# Learning one nanobody's interface, round by round

Target, a MarR family transcriptional regulator from Pseudonocardiaceae (possibly one domain of it): MNGNEKTGSPAAHPVVNHRMRAMLRAVGAGRGRVSCSSEPDLFIDGLSCGDQFAAHALAHQGLVRAARPGRPGELVPAVLTPAGQALVNPEQRSVA

Starting binder, a nanobody of 112 residues: EVQLVESGGGLVQAGGSLRLSCVASGIISSNNNMAWYRQPPGNERDWVATIGYGITDVADSVKGRFTVSRDNAKNTLYLQMNSLEPEDTATYYCWDIDRQIWGQGTLVTVSS

Folding the sequences together gives this model.
């Protein structure tokens, strides 16, 4: 019997660098899409991010989610979870 | 534990309107990402609309006809559906994106 069942996310502080925070801001502005996979790739304004290792970390830390299910590999809109929102402090109702 | 319950579905003639509601048993806020999906008979669930932090968008097929909104004081998400067409016939589901929870669905039938 596995004593460490699927307990979900440990209470770990998110670790984001400047690049990752910029990705989060772009997603928060509605400019992000993610691929439907276990390692979602992030696209901003239709362009693949250059650091997908960082992008995958955002999804694994529960900061970014797909806005809907899709077929494997399909690009769907990305959204910030409340945890991701807390890491960016955008002005409410940014003019974008 | 949060549960979602949709209501407001029914039979309506083409060109008509309906407003769907999705009531959450827990608190939802303007920071939560919520969506509407629909499942036409014999088909997969299709995305209809999303409302969340910094985002409000609807599928192209319903743009201009459907509007998503919410009333956080009532823990309720709304879908206003106007100019309904027979192809809008489906079971409509509320989806909490952050918690990844589906509601049970409400049936909308649009007759020609």
């Amino acid at each position: 019997m596995n004593g460490n069942e699927k307990t979900g996310s440990p209470a770990a502080h998110p670790v984001v660098n400047h690049r990752m925070r910029a990705m989060l801001r772009a997603v928060g502005a509605g400019r992000g899409r993610v691929s439907c996979s276990s390692e979602p790739d992030l696209f901003i304004d239709g362009l693949s991010c250059g650091d997908q290792f960082a992008a995958h970390a955002l999804a694994h830390q529960g900061l970014v989610r797909a806005a809907r299910p899709g077929r494997p590999g399909e690009l769907v809109p990305a959204v910030l979870t409340p945890a991701g929102q807390a890491l960016v402090n955008p002005e409410q109702r940014s003019v974008a | 534990e949060v549960q979602l319950v949709e209501s407001g579905g029914g039979l309506v003639q083409a060109g008509g309107s309906l407003r769907l509601s999705c009531v959450a048993s827990g608190i939802i806020s303007s920071n939560n990402n919520m969506a509407w999906y629909r499942q036409p008979p014999g088909n997969e669930r299709d995305w209809v609309a999303t409302i969340g932090y910094g985002i409000t968008d609807v599928a192209d097929s319903v743009k201009g006809r459907f509007t998503v909104s919410r009333d956080n004081a009532k823990n309720t998400l709304y879908l206003q559906m106007n100019s309904l067409e027979p192809e809008d016939t489906a079971t409509y589901y509320c989806w909490d994106i952050d918690r990844q929870i589906w509601g049970q669905g409400t049936l909308v039938t649009v007759s020609s």

MarR family proteins are bacterial regulators that bind DNA. The surface of interest here combines helix residues (G28, A29, P82, Q85), strand residues (R65, P77, V79, L80) and loop residues (G30, A67, R68, P69, R71). It offers three kinds of chemistry: small or apolar patches, positively charged arginines, and exposed backbone.

The starting nanobody met this surface with all three CDR loops and part of its framework. In CDR1, the backbone of N31 hydrogen-bonded to the target's Q85, while the side chain of N33 lay against V79 and hydrogen-bonded to the backbone of L80. In CDR2, Y53 sat on Q85 and I55 on V79. In CDR3, I97 contacted R65 and A67, and D98 contacted T81 and P82. Framework residues Y37 and W47 rested on P69 and R68. Binder residues are numbered sequentially along the chain, not by an antibody scheme.

Structures and outcomes alike are computed, not measured: a model predicted each interface and judged how well it should bind. Each round changed the running best, and a variant replaced it only if it was predicted to be better.

## Round 1: N31D/D98A

This round made two replacements, N31D in CDR1 and D98A in CDR3. Together they brought a predicted loss, so the starting design remained the running best.

N31 had used its backbone to reach Q85, and D98 had rested on T81 and P82. The model could not place either new residue reliably, so their contacts are unknown. Alanine is smaller than aspartate and has no charge, which may have cost the CDR3 contact, but the pair cannot be separated.

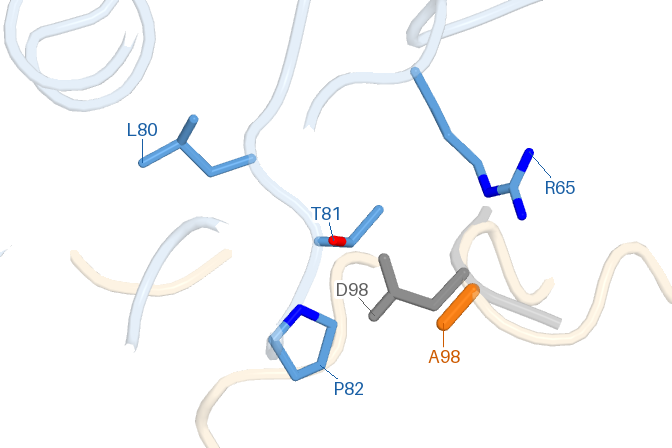
D98A laid onto the earlier pose, with the old side chain in gray, the new one in orange and target residues R65, L80, T81 and P82 in blue. Only one of the repeated predictions is pictured each time, with dashes for its possible hydrogen bonds; the text follows the consensus of the predictions, so the two can differ.

## Round 2: N33L/I55Q

N33L put an apolar side chain in CDR1, and I55Q put a polar one in CDR2. The modelled interaction got weaker, and the pair was dropped.

Before the change, N33 touched V79 and hydrogen-bonded to the backbone of L80, while I55 covered V79. Neither replacement had a dependable predicted position. A plausible reading is that both were mismatched: leucine cannot make the side-chain hydrogen bond, and glutamine is a poorer partner for an apolar valine.

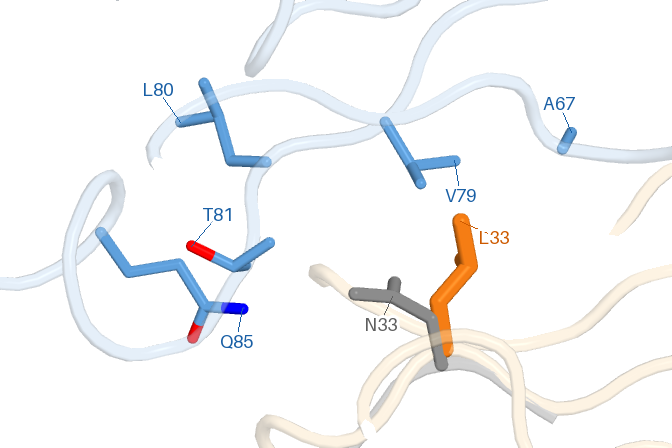
N33L laid onto the earlier pose, near target residues A67, V79, L80, T81 and Q85.

## Round 3: Y53P/I55W

Both replacements were in CDR2: Y53P swapped an aromatic residue for a compact one, and I55W introduced a large aromatic. The result was a predicted gain, and the double variant became the running best.

The binder shifted on the target. P53 now touched A29 where Y53 had touched Q85, and W55 reached G30, A67 and P77 instead of V79. The shift had costs: N31's bond to Q85, N33's bond to the backbone of L80 and Y37's contact with P69 all disappeared. Tryptophan's broad apolar surface probably suited its new neighbors, though this round cannot divide the credit between the two changes.

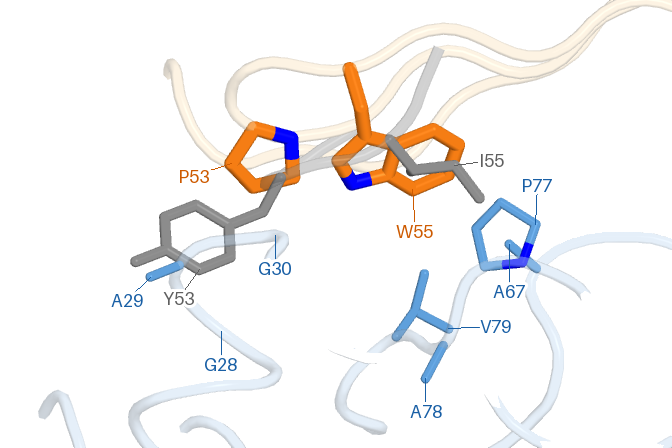
Y53P/I55W, with the old binder laid onto the new pose, beside target residues G28, A29, G30, A67, P77, A78 and V79.

## Round 4: D57S

A single CDR2 replacement, D57S, exchanged a negative side chain for a small neutral one. It caused a large predicted loss and was not kept.

In the running best, D57 formed a salt bridge with the target's R68 and also touched P77. The serine could not be positioned with confidence, but it carries no charge to pair with an arginine. Losing that pairing is the likeliest reason for the drop.

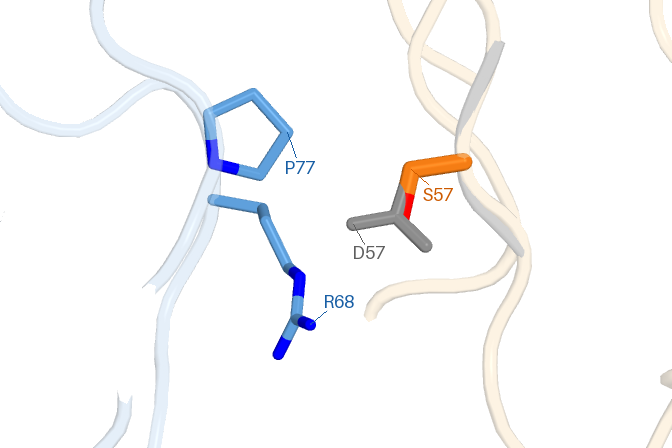
D57S laid onto the earlier pose, facing target residues R68 and P77.

## Round 5: D98N

D98N changed CDR3 by very little in size, but it removed a negative charge. The prediction was a loss, and D98 stayed.

D98 had been hydrogen-bonded to Q85. N98 lost that bond and made only slight contact with L80 and P82. Elsewhere, the side chain of T50 picked up a hydrogen bond to the backbone of A67, which evidently did not compensate in the model. Since the two side chains are so alike in size, the missing charge may be what mattered.

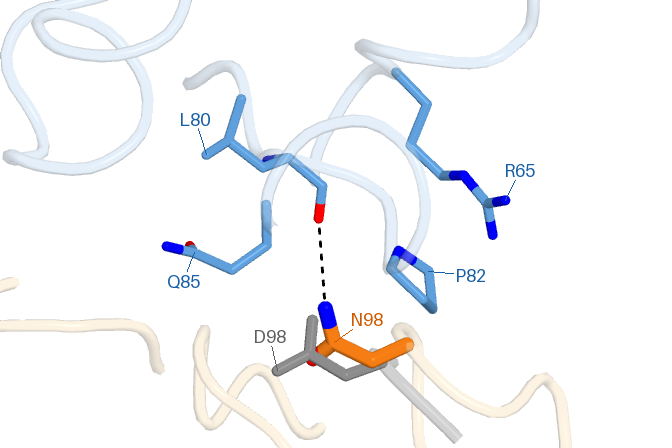
D98N in CDR3, near target residues R65, L80, P82 and Q85.

## Round 6: T50S/I97K

This round trimmed a CDR2 side chain with T50S and placed a positive charge in CDR3 with I97K. The modelled interaction became much weaker, and neither change was carried forward.

The contacts being replaced were modest: T50 lightly touched A67 and R68, and I97 lightly touched A67. No trustworthy placement emerged for the new residues. Lysine's charge is a poor match for the small apolar A67, which may have contributed, but such light contacts do not fully account for so large a loss.

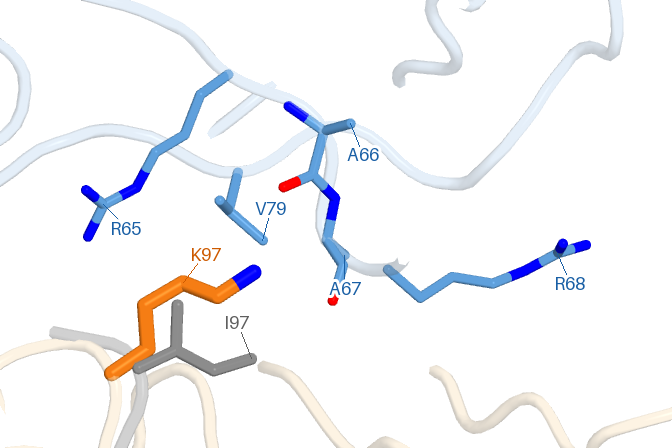
I97K laid onto the earlier pose, near target residues R65, A66, A67, R68 and V79.

## Round 7: P53V/D57E

Two conservative CDR2 replacements came together: P53V kept a compact apolar residue, and D57E kept the negative charge on a longer side chain. The predicted binding was essentially unchanged, so the running best kept P53 and D57.

The contacts told the same story. V53 still touched A29, as P53 had. E57 retained both the salt bridge with R68 and the contact with P77. It seems that preserving the character of each side chain preserved the interface.

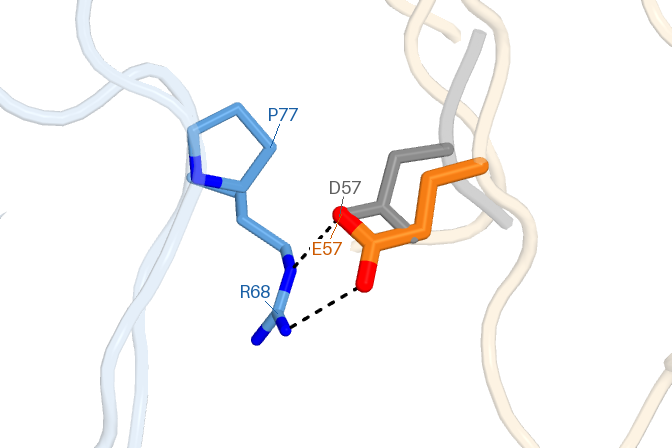
D57E in CDR2, facing target residues R68 and P77.

## Round 8: W55F

W55F replaced CDR2's tryptophan with a smaller aromatic. This gave a predicted loss, and W55 was retained.

W55 had spread across G30, A67 and P77. The model gave no firm position for F55, so it is unclear which of those contacts survived. Phenylalanine is still aromatic and apolar, which suggests that its smaller size was the problem.

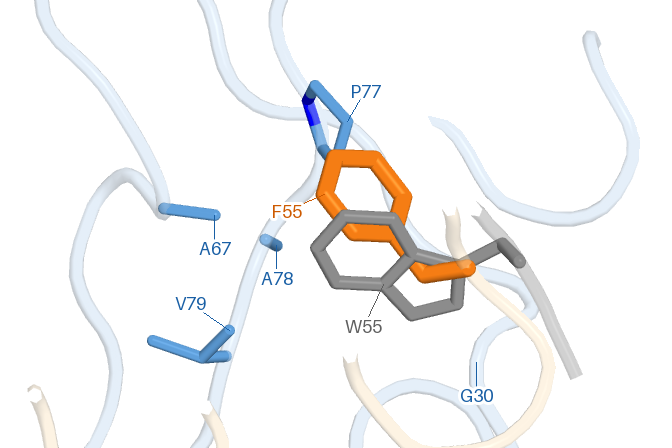
W55F laid onto the earlier pose, near target residues G30, A67, P77, A78 and V79.

## Round 9: D57I/Q100E

D57I removed a negative charge from CDR2, while Q100E added one to CDR3. The combination suffered a large predicted loss, leaving the running best as it was.

D57 had its salt bridge with R68 and its contact with P77; Q100 only grazed R65. Neither new side chain was placed confidently. Isoleucine cannot pair with R68 as aspartate did, which offers a likely cause, although the round alone does not show what Q100E contributed.

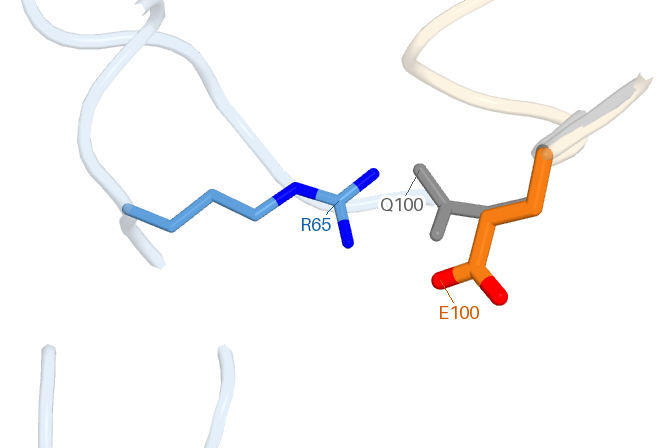
Q100E laid onto the earlier pose, beside target residue R65.

## Round 10: D57N/I97S

D57N neutralized the CDR2 aspartate, and I97S exchanged an apolar CDR3 residue for a small polar one. A large predicted loss followed, and both were discarded.

Asparagine is close to aspartate in size but lacks the charge that D57 used to pair with R68. I97 had made only light contact with A67. With no reliable pose for either replacement, the lost charge is the more tangible explanation, but the effect of I97S remains unresolved.

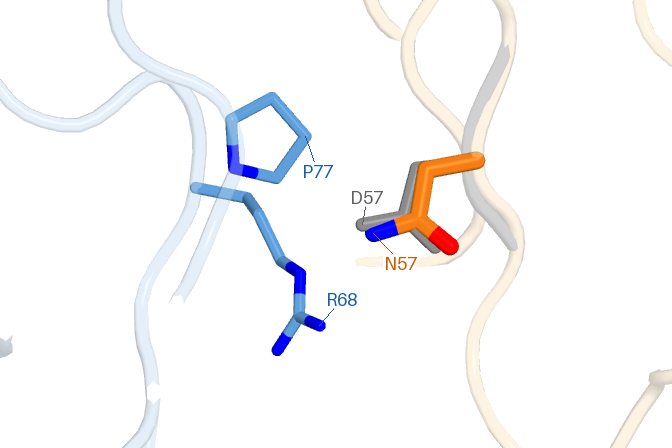
D57N laid onto the earlier pose, facing target residues R68 and P77.

## Round 11: Q100E

Q100E was now tested alone, placing a negative charge at the CDR3 position. It produced a predicted gain and became part of the running best.

Where Q100 had barely met R65, E100 formed a salt bridge with it and also contacted P82. The backbone of D98 gained a hydrogen bond to Q85, while W55 lost its contact with G30. Opposite charges meeting at R65 probably drove the improvement. The result also suggests that D57I was the damaging half of round 9.

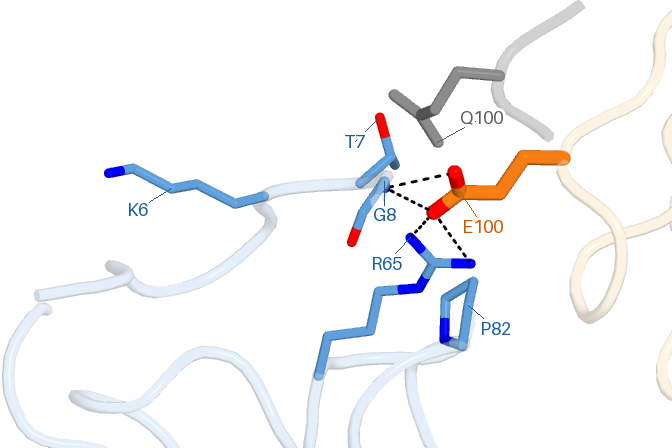
Q100E in CDR3, near target residues K6, T7, G8, R65 and P82.

## Round 12: N32D/W55L

N32D added a negative charge in CDR1, and W55L replaced the CDR2 tryptophan with a smaller, non-aromatic residue. The modelled interaction weakened greatly, and the pair was rejected.

N32 had no steady contact with the target, whereas W55 was resting on P77. Neither new residue had a settled position. Leucine is apolar, but it offers less surface than tryptophan and no aromatic ring, so W55L is the more readily explained liability. The share due to N32D is unknown.

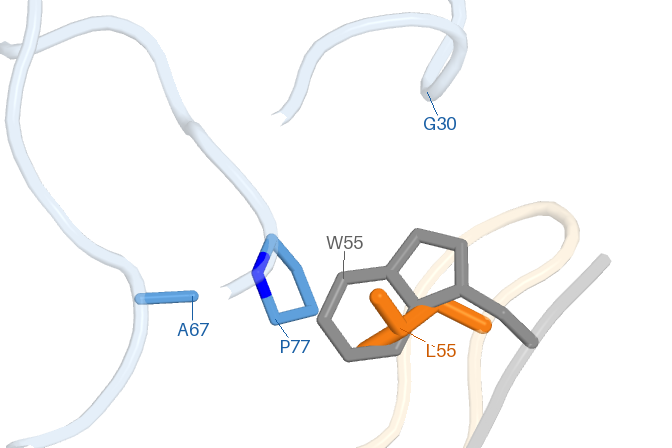
W55L laid onto the earlier pose, near target residues G30, A67 and P77.

## Round 13: I97L/D98E

Two close relatives were swapped into CDR3: I97L, apolar for apolar, and D98E, acid for longer acid. Even so, there was a large predicted loss, and the running best did not change.

L97 kept its backbone hydrogen bond to R65 and its contact with V79, and it added A67. E98 rested on Q85, but the backbone bond that D98 had made there was gone. The pose shifted, and W55 regained G30. The extra length of E98 may have disturbed the loop, but these contacts do not explain the scale of the loss.

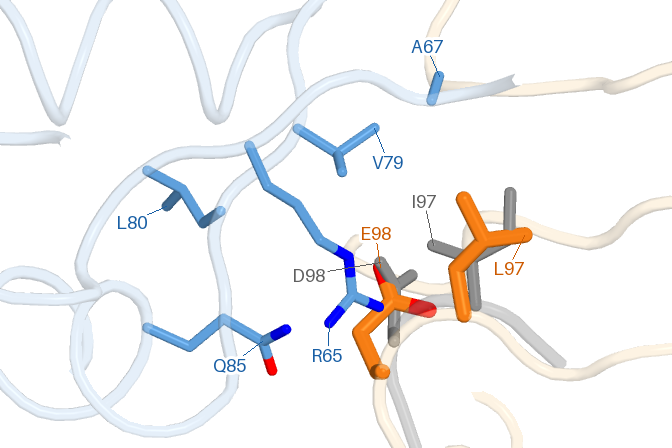
I97L/D98E in CDR3, near target residues R65, A67, V79, L80 and Q85.

## Round 14: I97E

I97E replaced an apolar CDR3 side chain with a negatively charged one. It brought a large predicted loss, so I97 stayed.

I97 had been doing two jobs: its backbone hydrogen-bonded to R65, and its side chain lay against V79. The model gave no dependable pose for E97. A charged group is a poor substitute for an apolar one beside valine, which is the simplest explanation.

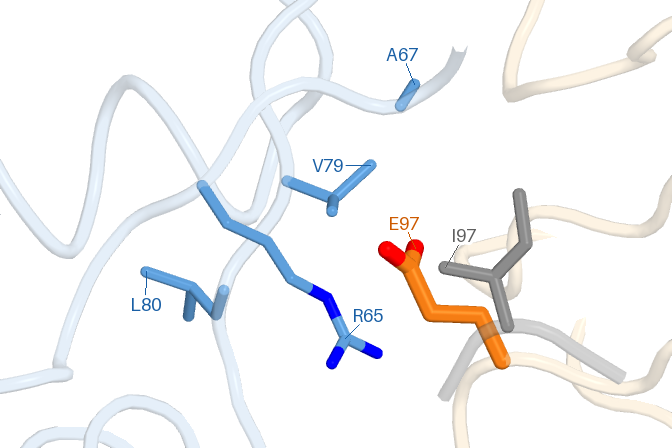
I97E laid onto the earlier pose, near target residues R65, A67, V79 and L80.

## Round 15: N33L/W55F

N33L returned in CDR1, this time alongside W55F in CDR2. The pair showed a large predicted loss and was not adopted.

N33 had been touching V79, and W55 had been touching P77. Neither replacement could be placed reliably. The smaller ring of F55 probably hurt, as W55F had already lost ground alone in an earlier background. Why N33L should be harmful is less obvious, since leucine is apolar and so is V79.

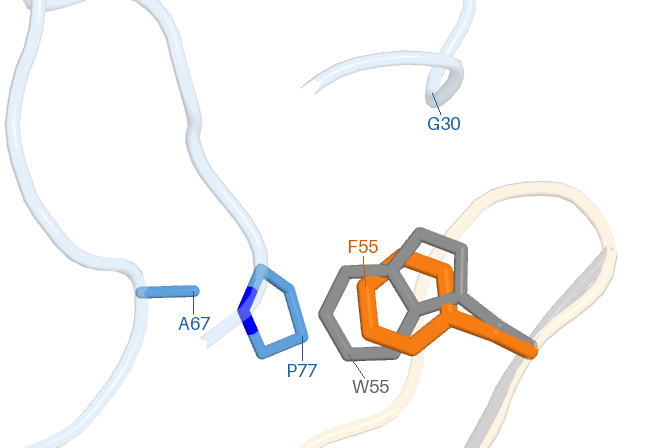
W55F laid onto the earlier pose, near target residues G30, A67 and P77.

## Round 16: T50V/G54N

This CDR2 pair made one position more apolar, with T50V, and gave another a polar side chain, with G54N. The prediction was a gain, and both replacements entered the running best.

V50 now rested on R68, which T50 had only brushed. N54, where glycine had made no steady contact, used its side chain to hydrogen-bond to the backbone of A29 and also touched G30. W55 recovered its contact with G30. The new polar side chain likely helped by reaching exposed backbone, but the two changes were not tested apart.

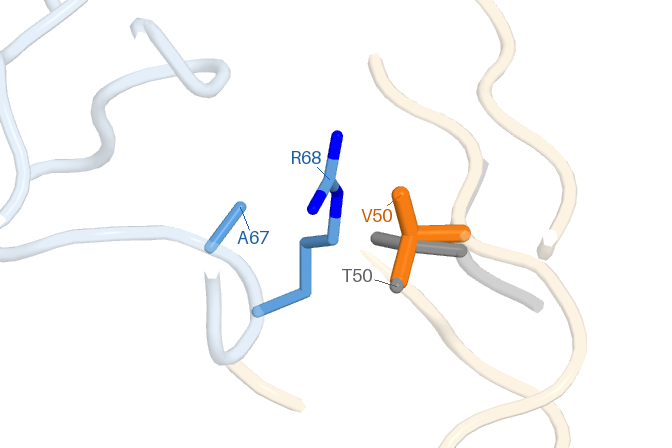
T50V in CDR2, beside target residues A67 and R68.

## Round 17: N33M/D57T

N33M placed a longer, apolar side chain in CDR1, and D57T removed the negative charge in CDR2. The modelled interaction weakened sharply, and the running best was left intact.

N33 had contacted V79, and D57 had held its salt bridge with R68. The positions of both new residues were uncertain. Threonine cannot replace aspartate's charge, which probably explains at least part of the loss; the effect of N33M cannot be isolated.

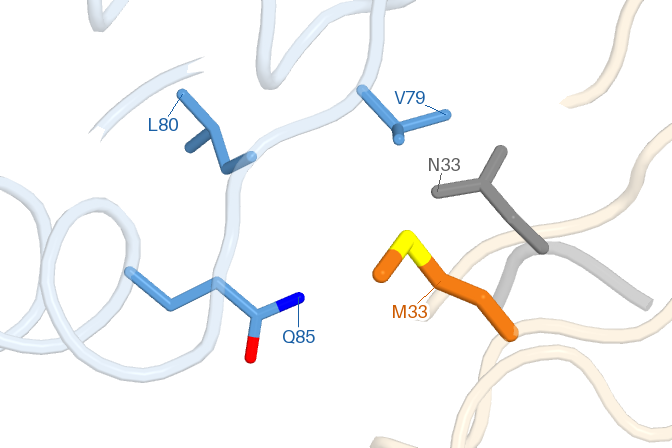
N33M in CDR1, near target residues V79, L80 and Q85.

## Round 18: W55Y

W55Y exchanged CDR2's tryptophan for another aromatic, one that is smaller and carries a hydroxyl group. It led to a large predicted loss, and W55 remained.

The predicted contacts shrank. W55 had covered G30, A67 and P77, but Y55 kept only P77. Its neighbor N54 also lost its contact with G30. Tyrosine's smaller ring system probably could not span the same patch.

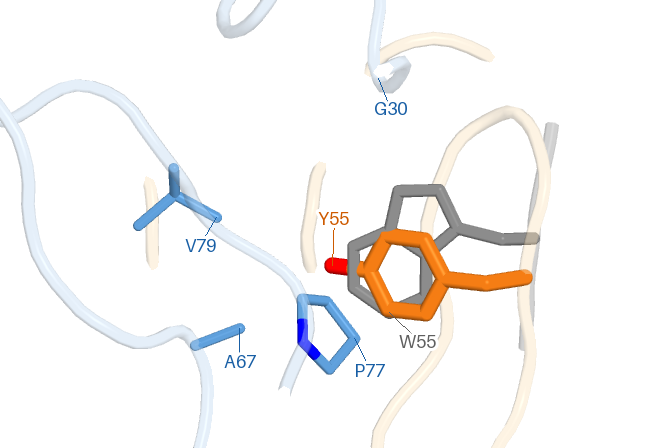
W55Y in CDR2, near target residues G30, A67, P77 and V79.

## The best design

The overall best was the running best from round 16, which carries Y53P, I55W, Q100E, T50V and G54N. Compared with the start, it showed a large predicted gain, with a confidently modelled interface.

Final binder: EVQLVESGGGLVQAGGSLRLSCVASGIISSNNNMAWYRQPPGNERDWVAVIGPNWTDVADSVKGRFTVSRDNAKNTLYLQMNSLEPEDTATYYCWDIDREIWGQGTLVTVSS

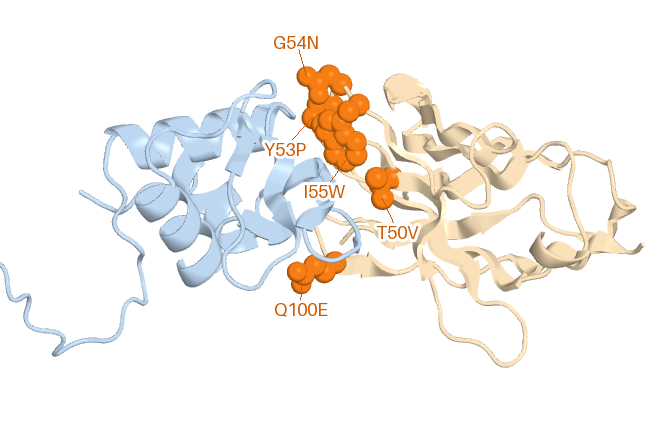
The whole final complex, with the target in pale blue, the binder in pale orange and the side chains that differ from the start as orange spheres.

## What this target wants from a binder

The predictions favor a large aromatic at position 55, specifically tryptophan, which covers the target's G30, A67 and P77. Phenylalanine and tyrosine each lost ground on their own, and leucine did so in a pair, so a smaller side chain looks like a poor choice.

They also favor negative charges opposite the arginines. D57 pairs with R68, and every uncharged replacement tried there accompanied a large loss, though only serine was tested alone. Glutamate appeared tolerable, alongside P53V. At position 100, glutamate pairs with R65 and brought a gain by itself. In the final model, the framework residue D60 also pairs with R71, but it was never varied.

Position 97 seems to need an apolar side chain near V79, while its backbone bonds to R65. Glutamate failed there alone; lysine and serine failed in pairs. Leucine kept the contacts but was tested only with D98E, so it remains unjudged. Aspartate is the favored residue at 98: asparagine lost alone, and alanine and glutamate lost in company.

Around the target's A29 and G30, a compact apolar residue at 53 and asparagine at 54 fit the model well. Valine at 50 rests on R68. The separate merits of V50 and N54 are untested, as are those of P53 and W55 when they first appeared. N33 is best kept, with some doubt, because leucine and methionine were tried there only alongside other changes.

The main things to avoid are neutralizing D57, shrinking W55 and placing a charge at 97. All of this is what the predictions favor; whether any of these designs truly binds is unknown.